Interviewer: Which surface of the target does the binder cover?

Designer: The target is a Rieske domain-containing protein from Roseivirga. The binder, an antibody Fv, covers a group of strands and the neighbouring helices and loops, where hydrophobic side chains lie among charged ones. All structures and binding outcomes here are computed predictions, not measurements.

Interviewer: The target sequence is: MGSAYRRVKIFNSQSAMEQVFVEKAIRVLRVGEQKVCLAKTKGEFFAFEALCPHQKQPLSEGSLNAFEEIICPLHFYRFNLKTGQEANRLCQDLKTFPLEIEADGVYVRVY

The starting heavy chain (HC) and light chain (LC), each numbered sequentially, are: VH: QVQLVQSGAEVKKPGSSVKVSCKASGGTFDDVLLSWVRQAPGQGLEYLGYILPEDGATRYNQKFKGRVTITADKSTSTAYMELSSLRSEDTAVYYCARGISYYYYFDNKSYWGQGTMVTVSS VL: DVVMTQSPLSLPVTLGQPASISCRSSQSREYPHLVPYVYWFQQRPGQSPRRLIYKGYKRDSGVPDRFSGSGSGTDFTLKISRVEAEDVGVYYCMQDLQFPYTFGQGTKLEIK

In silico complex, binder last:
Amino acid sequence: MGSAYRRVKIFNSQSAMEQVFVEKAIRVLRVGEQKVCLAKTKGEFFAFEALCPHQKQPLSEGSLNAFEEIICPLHFYRFNLKTGQEANRLCQDLKTFPLEIEADGVYVRVY
Amino acid sequence: QVQLVQSGAEVKKPGSSVKVSCKASGGTFDDVLLSWVRQAPGQGLEYLGYILPEDGATRYNQKFKGRVTITADKSTSTAYMELSSLRSEDTAVYYCARGISYYYYFDNKSYWGQGTMVTVSS
Amino acid sequence: DVVMTQSPLSLPVTLGQPASISCRSSQSREYPHLVPYVYWFQQRPGQSPRRLIYKGYKRDSGVPDRFSGSGSGTDFTLKISRVEAEDVGVYYCMQDLQFPYTFGQGTKLEIK
């Protein structure tokens, strides 16, 4: 069976997604009972778990820097948005979720 | 602390244009979304649009049909809102503000300019 | 556009008593998965607006703790636990679920 995941349509189109994000915005999605952060930086979109891996601080309250990292506001851990890796390897990686842009909508794969 | 100081009141004829300035001081300018909002006399608030000065990205409320242009000059930390083809219903106080909507970096305080009265009369 | 509907539009309150202002957003079929954020602004007589609450419940810096925001789905509430004379003004809710951002009609709070 491989890895279990859910593939959920979160927007009806790429254009619909673009219309609700300014650059550097972080929004929260509800995907079933799970919360997922979606962020826009440098024109690109990234989905990741809503709570910081270290101490569960909500990352929607964090910030984005010029290096495509989400910064936790509690202890300022920086997580790479593409890999989830913390910049100094001081804590567990941030779980990231693939976004899939299709002709019929935008999907997130959550696990 | 951040301060937003706007240009003075304007009296304009229908069909003309007005350009309102908003100078920021006391904080970062480039990486914070700056908004323009207006309030007609005795009325509520109406959102016009925003700029992110870092890259100049803008978005305008389509109600104004391209009559609004928002720009920023990073070297002077000043934003501008220009409204063209003025009509009497454009008479309002125009505000610049930061921190109106959600914020990507430490936005636990909002700042509004003092407002600029624009009167459009024949 | 998302429509924000406030109630009441006029709110006379006795000093020291609580006040509650409701705000309801129209549904967005386009964005069923987004968690909406609602913002609350206060405009005192003759002044610029001031944000009180962001992200539905968080107070801005310097906002007294007698102000609190809450809500779920499309229904949102601003509460003032004990109204003071300085609270006189008009209160606006705002949505940023979709552009353009829109405000409620305003609620005028007065001391009776």

What does Y to T at HC position 50 do?

Designer: It is predicted to diminish binding sharply. HC Y50, in CDR-H2, rests against target V22. Threonine may be too short to reach that loop residue, though the design has no reliable pose to show it.

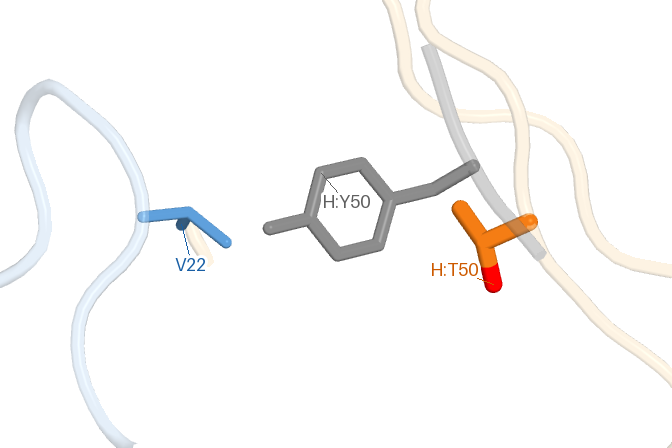
Y to T at HC position 50 beside target V22, with the old side chain gray, the new one orange and target residues blue. Only one of the repeated predictions is pictured each time, with dashes for its possible hydrogen bonds; the text follows the consensus of the predictions, so the two can differ.

Interviewer: How about E to Q at LC position 30 with L to M at LC position 34?

Designer: Predicted binding is greatly diminished. LC E30 only grazes target N12 and A16, whereas LC L34 nestles among F11, V20, R27 and L29. That makes the methionine the likelier cause, but neither substitution is isolated and the new pose is uncertain.

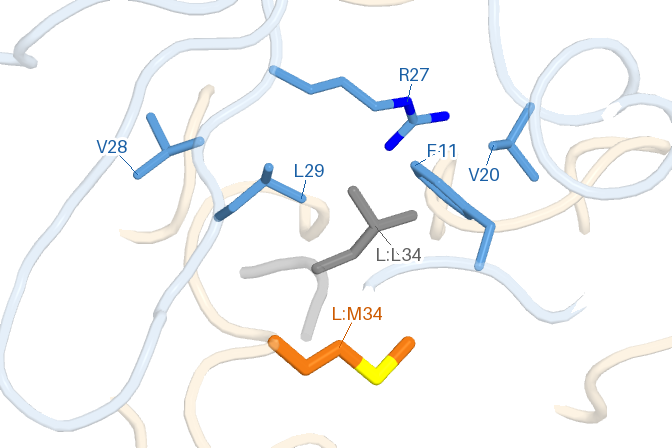
L to M at LC position 34, overlaid on the earlier pose near target F11, V20, R27 and L29.

Interviewer: And L to G at LC position 34, alone?

Designer: This is also predicted to diminish binding greatly, and no dependable pose emerges. Glycine has no side chain, so it presumably leaves the leucine's largely hydrophobic niche empty.

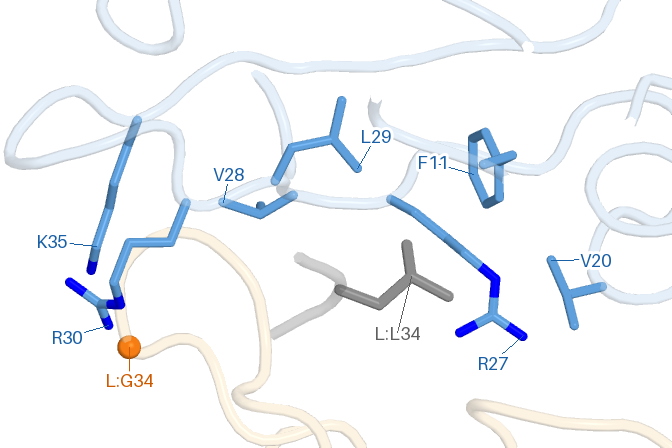
L to G at LC position 34, overlaid on the earlier pose near target F11, V20, R27 and L29.

Interviewer: What comes of Y to R at LC position 37?

Designer: Modelled binding diminishes steeply. The tyrosine only brushes target V28 and S60, which explains little. Arginine might be repelled by nearby target R27, but its placement is unresolved.

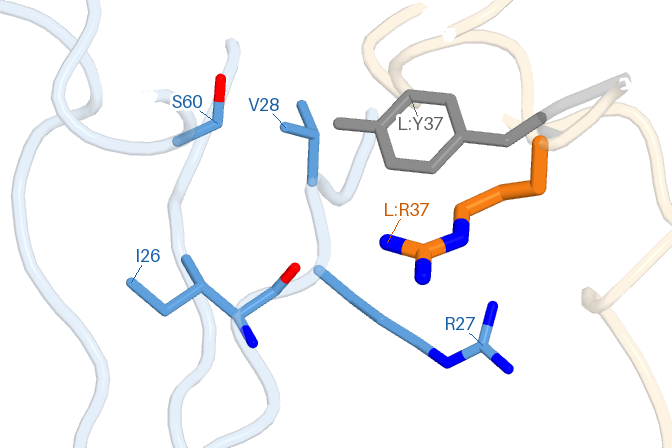
Y to R at LC position 37, overlaid on the earlier pose near target R27, V28 and S60.

Interviewer: What about H to K at LC position 33?

Designer: It is expected to diminish binding severely. LC H33 lies against target I10 and hydrogen-bonds to the backbone of K9 and R30, with a further backbone-to-backbone bond to R30. Lysine yields no trustworthy pose, perhaps because it cannot reproduce the ring's geometry.

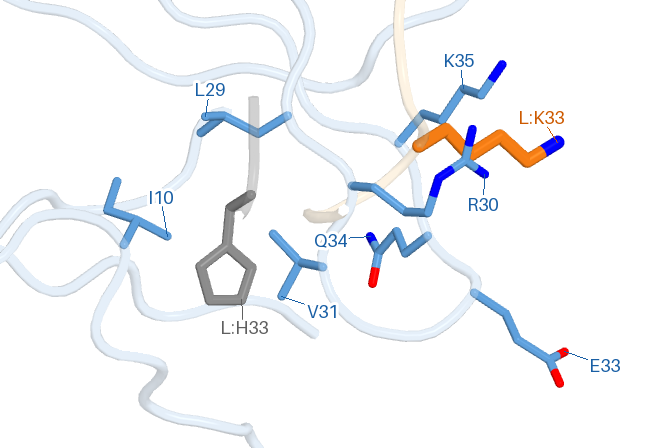
H to K at LC position 33, overlaid on the earlier pose near target I10, L29 and R30.

Interviewer: How does S to L at HC position 101 fare with Y to V at LC position 31?

Designer: The pair is predicted to diminish binding. HC position 101 has no lasting contact either way. LC Y31 covers target F11, A16 and V20 and hydrogen-bonds to the A16 backbone, while valine keeps only F11 and V20. A new salt bridge from LC D96 to target R27 apparently fails to compensate.

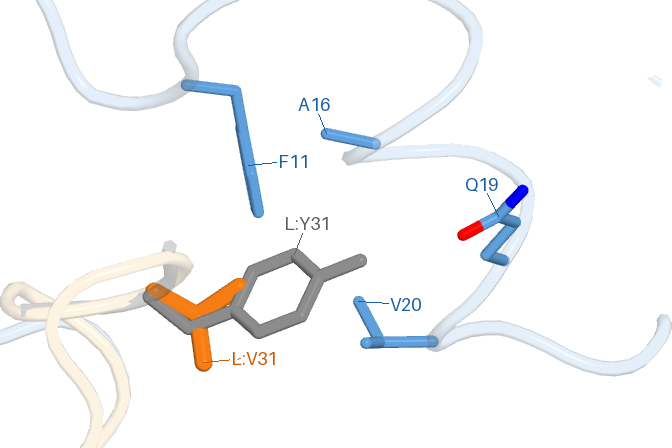
Y to V at LC position 31, with target F11, A16 and V20.

Interviewer: Suppose a design combines Y to G at HC position 104, Y to L at LC position 31 and K to N at LC position 58?

Designer: Computed binding is greatly diminished. The original residues meet three areas of the target: HC Y104 touches K24, LC Y31 covers the patch around A16, and LC K58 forms a salt bridge with E61. The new pose is unreliable, and the blame cannot be divided.

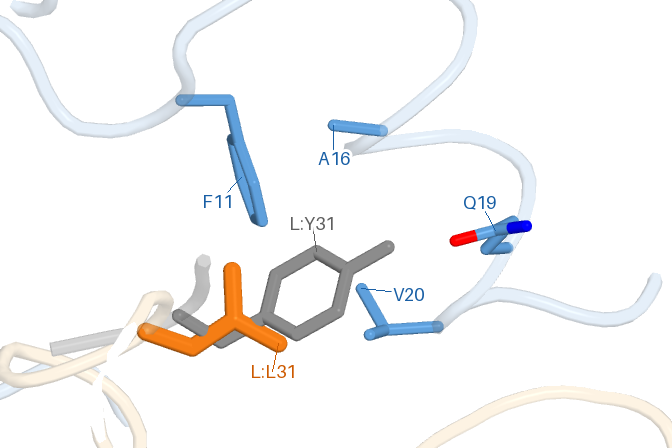
Y to L at LC position 31, with target F11, A16 and V20.

Interviewer: And Y to F at LC position 31?

Designer: That is predicted to diminish binding. The ring still covers target F11, A16 and V20, but the A16 hydrogen bond goes, suggesting that the hydroxyl matters. HC Y104, HC Y105 and LC K58 also lose contacts, while LC Y57 and LC D96 gain some.

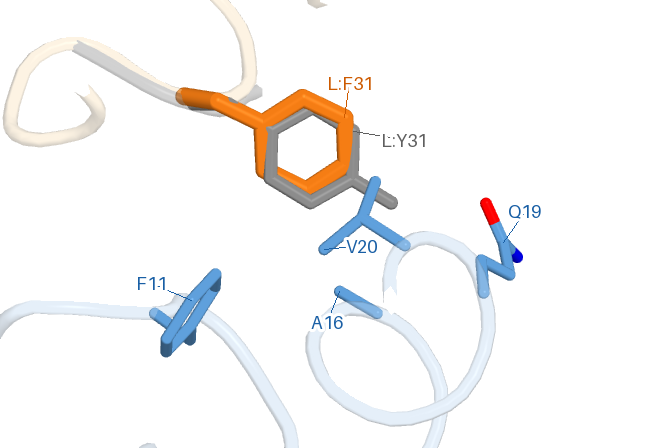
Y to F at LC position 31, with target F11, A16 and V20.

Interviewer: What does Y to K at HC position 104 do?

Designer: It is predicted to boost binding, and replaces the start as the running best. The tyrosine leans on target K24, whereas the lysine just skims V22 in a shifted pose. HC Y102 now meets target V22, LC Y57 meets E61, and LC S72 hydrogen-bonds to K35, while HC L33, R59 and Y105 lose contacts. The benefit may come from this rearrangement, since the lysine itself touches so little.

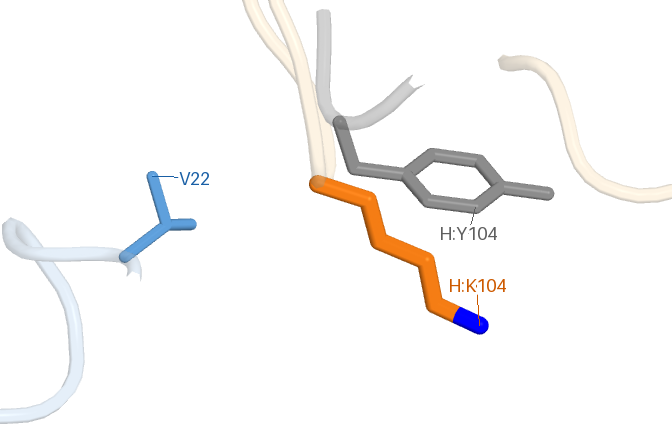
Y to K at HC position 104 near target V22, with the old binder overlaid on the new pose.

Interviewer: From there, what about Y to M at LC position 31?

Designer: Predicted binding diminishes sharply. Methionine keeps target F11 and V20 but gives up A16 and its hydrogen bond. The pose moves, and LC L34 loses target F11, although HC R59 regains Q19. Hydrophobicity alone seems insufficient here.

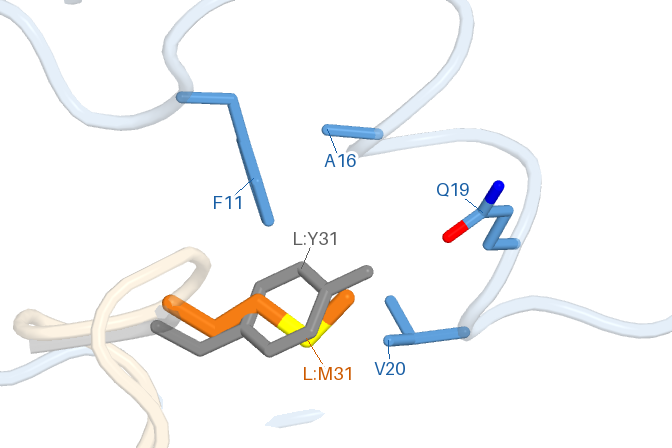
Y to M at LC position 31, with target F11, A16 and V20.

Interviewer: And Y to I at LC position 57?

Designer: It is expected to diminish binding. Both residues sit against target E61, so the local contacts do not explain it. The hydrogen bond from LC S72 to target K35 disappears, which may contribute.

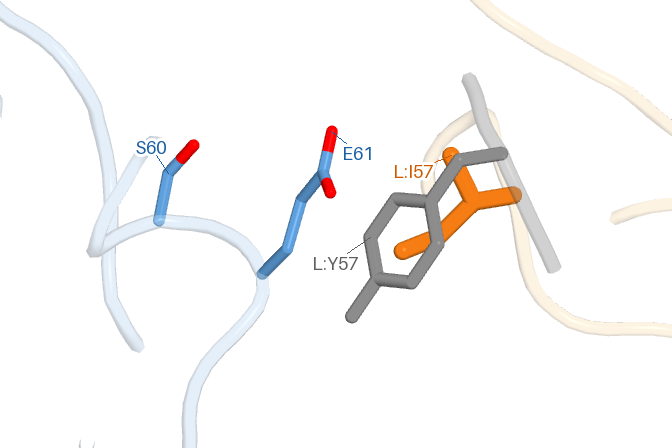
Y to I at LC position 57, with target S60 and E61.

Interviewer: How about Y to L at HC position 103 with L to I at LC position 34?

Designer: Together they boost predicted binding, and both enter the running best. HC Y103 has no stable contact, but leucine lies against target A25 and R27 and pairs its backbone with that of I26, on a strand. LC I34 keeps target V20, R27 and L29, though not F11. As the pose shifts, HC Y50 and R59 engage target V22 and Q19, while HC Y102, LC Y37 and LC Y57 lose contacts. The strand pairing is a plausible reason, but neither substitution is tested alone.

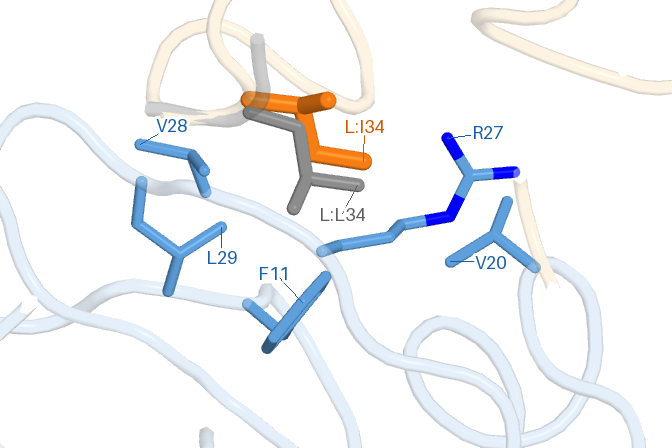
L to I at LC position 34, with target F11, V20, R27 and L29.

Interviewer: What happens with G to N at LC position 56?

Designer: It is predicted to boost binding and is carried forward. Neither residue holds a contact with the target, and the backbone bond between HC L103 and target I26 is lost, so the contacts leave this gain unexplained.

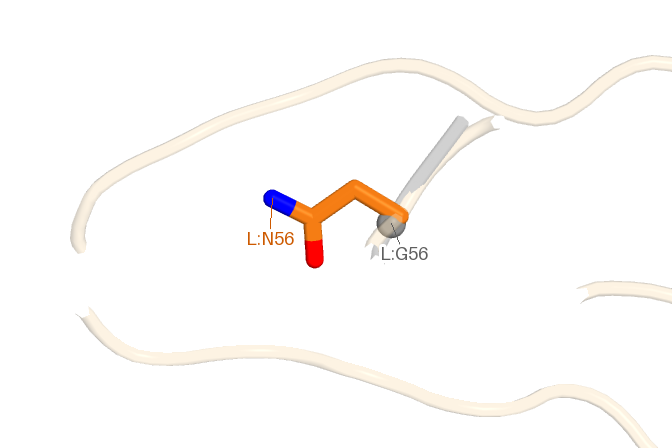
G to N at LC position 56, with no target residue close enough to draw.

Interviewer: What about I to L at position 100, Y to S at position 102 and Y to F at position 105, all in HC?

Designer: Modelled binding gets a boost, and all three join the running best. HC position 100 still has no steady contact, and HC S102 gives up the tyrosine's contact with target E61. HC F105 settles against target G62 and S63, whose small size may let a ring lie close, whereas the tyrosine it replaces has no stable partner. HC D31 gains a salt bridge with target K24, the bond to target I26 returns, and LC K55 switches its hydrogen bond to the backbone of target S60. The credit belongs to the set.

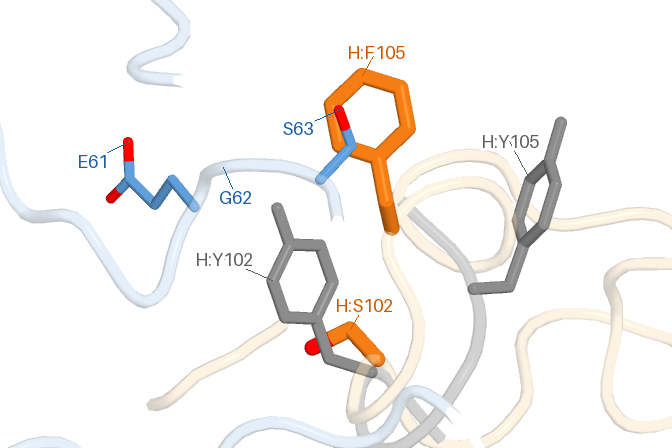
Y to F at HC position 105 and Y to S at HC position 102 near target E61, G62 and S63, with the old binder overlaid on the new pose.

Interviewer: And L to K at HC position 103 with Y to F at LC position 31?

Designer: They are predicted to diminish binding greatly. The lysine keeps the backbone bond to target I26 but brings its positive charge close to R27, and the phenylalanine again lacks the bond to target A16. Both probably cost something, despite added contacts from HC K104 and LC L97.

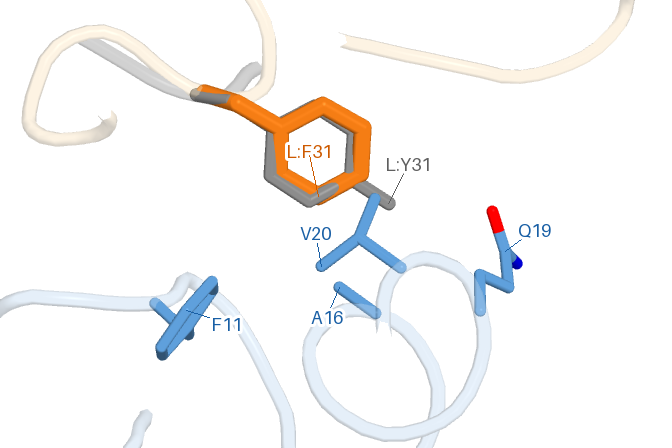
Y to F at LC position 31, with target F11, A16 and V20.

Interviewer: How does a design fare with L to F at HC position 52, L to K at HC position 103 and Y to G at LC position 57?

Designer: Computed binding diminishes steeply. HC F52 loses the leucine's contact with target V22. HC K103 leaves target I26 and R27 to graze Q19, V20 and V22, and LC G57 drops a faint contact with E61. In the shifted pose, HC L33 and Y50 also release target V22, and the HC D31 salt bridge breaks. No single cause can be separated out.

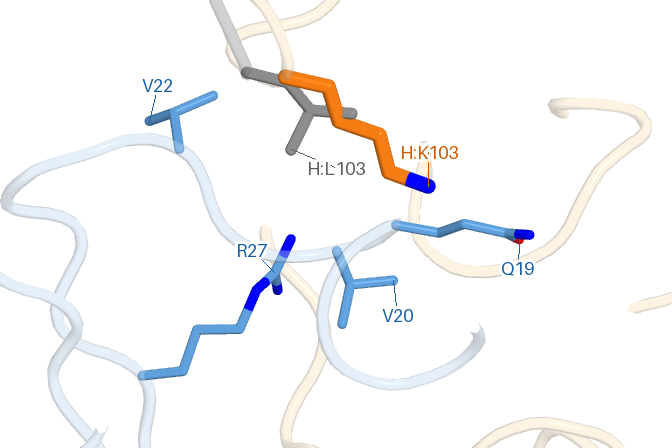
L to K at HC position 103 near target Q19, V20, V22 and R27, with the old binder overlaid on the new pose.

Interviewer: What does Y to L at LC position 57 do?

Designer: Predicted binding is essentially unchanged, so the running best keeps its tyrosine. In this pose that residue only brushes target E61, and leucine makes no steady contact, so there seems little to lose.

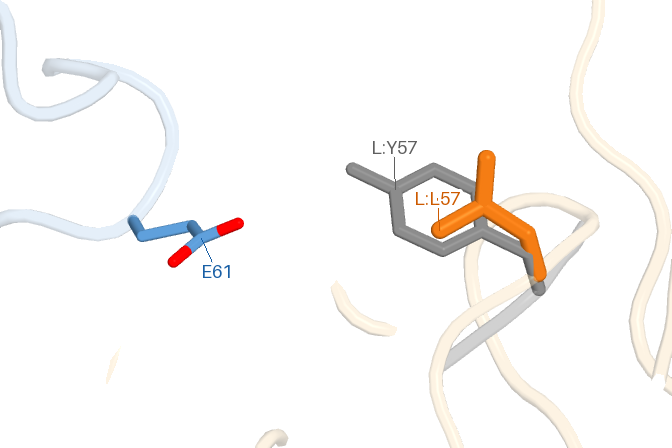
Y to L at LC position 57, with target E61.

Interviewer: Which design ranks highest overall?

Designer: The one with L100, S102, L103, K104 and F105 in HC, and I34 and N56 in LC. Together these are predicted to boost binding greatly over the start, with a confidently modelled interface. Its sequence is: VH: QVQLVQSGAEVKKPGSSVKVSCKASGGTFDDVLLSWVRQAPGQGLEYLGYILPEDGATRYNQKFKGRVTITADKSTSTAYMELSSLRSEDTAVYYCARGLSSLKFFDNKSYWGQGTMVTVSS VL: DVVMTQSPLSLPVTLGQPASISCRSSQSREYPHIVPYVYWFQQRPGQSPRRLIYKNYKRDSGVPDRFSGSGSGTDFTLKISRVEAEDVGVYYCMQDLQFPYTFGQGTKLEIK

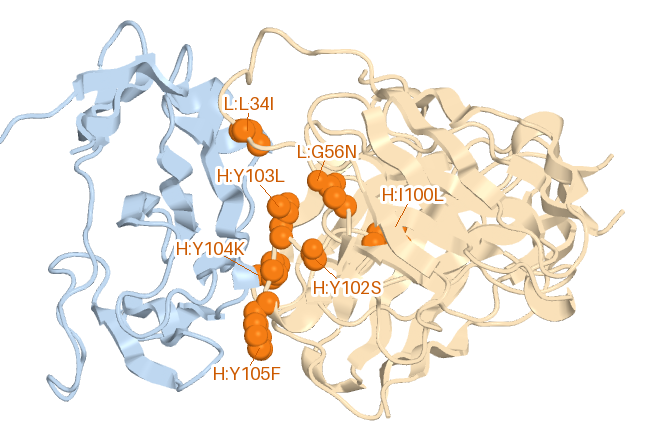
The whole final complex, with the target pale blue, the binder pale orange and side chains that differ from the start as orange spheres.

Interviewer: So what does this target want from a binder?

Designer: In CDR-L1, the predictions favor tyrosine at LC position 31, offering both a ring and a hydrogen bond to target A16. They favor histidine at LC position 33 and leucine or isoleucine at LC position 34, among target F11, V20, R27 and L29. LC H33 and V35 also pair with the backbone of target R30 and V28.

Target V22 suits the hydrophobic surround of HC L33, Y50 and L52. HC K104 joins them in the final design and hydrogen-bonds to the backbone of target E23. Leucine at HC position 103 and phenylalanine at HC position 105 are favored too, though only as parts of combinations. Opposite charges complete the interface, with HC D31 and E54 facing target K24, and LC K58 facing target E61.

The predictions argue against threonine at HC position 50, glycine at LC position 34, lysine at LC position 33 and every replacement tried for LC Y31. They also suggest keeping positive charge away from target R27, at LC position 37 and HC position 103.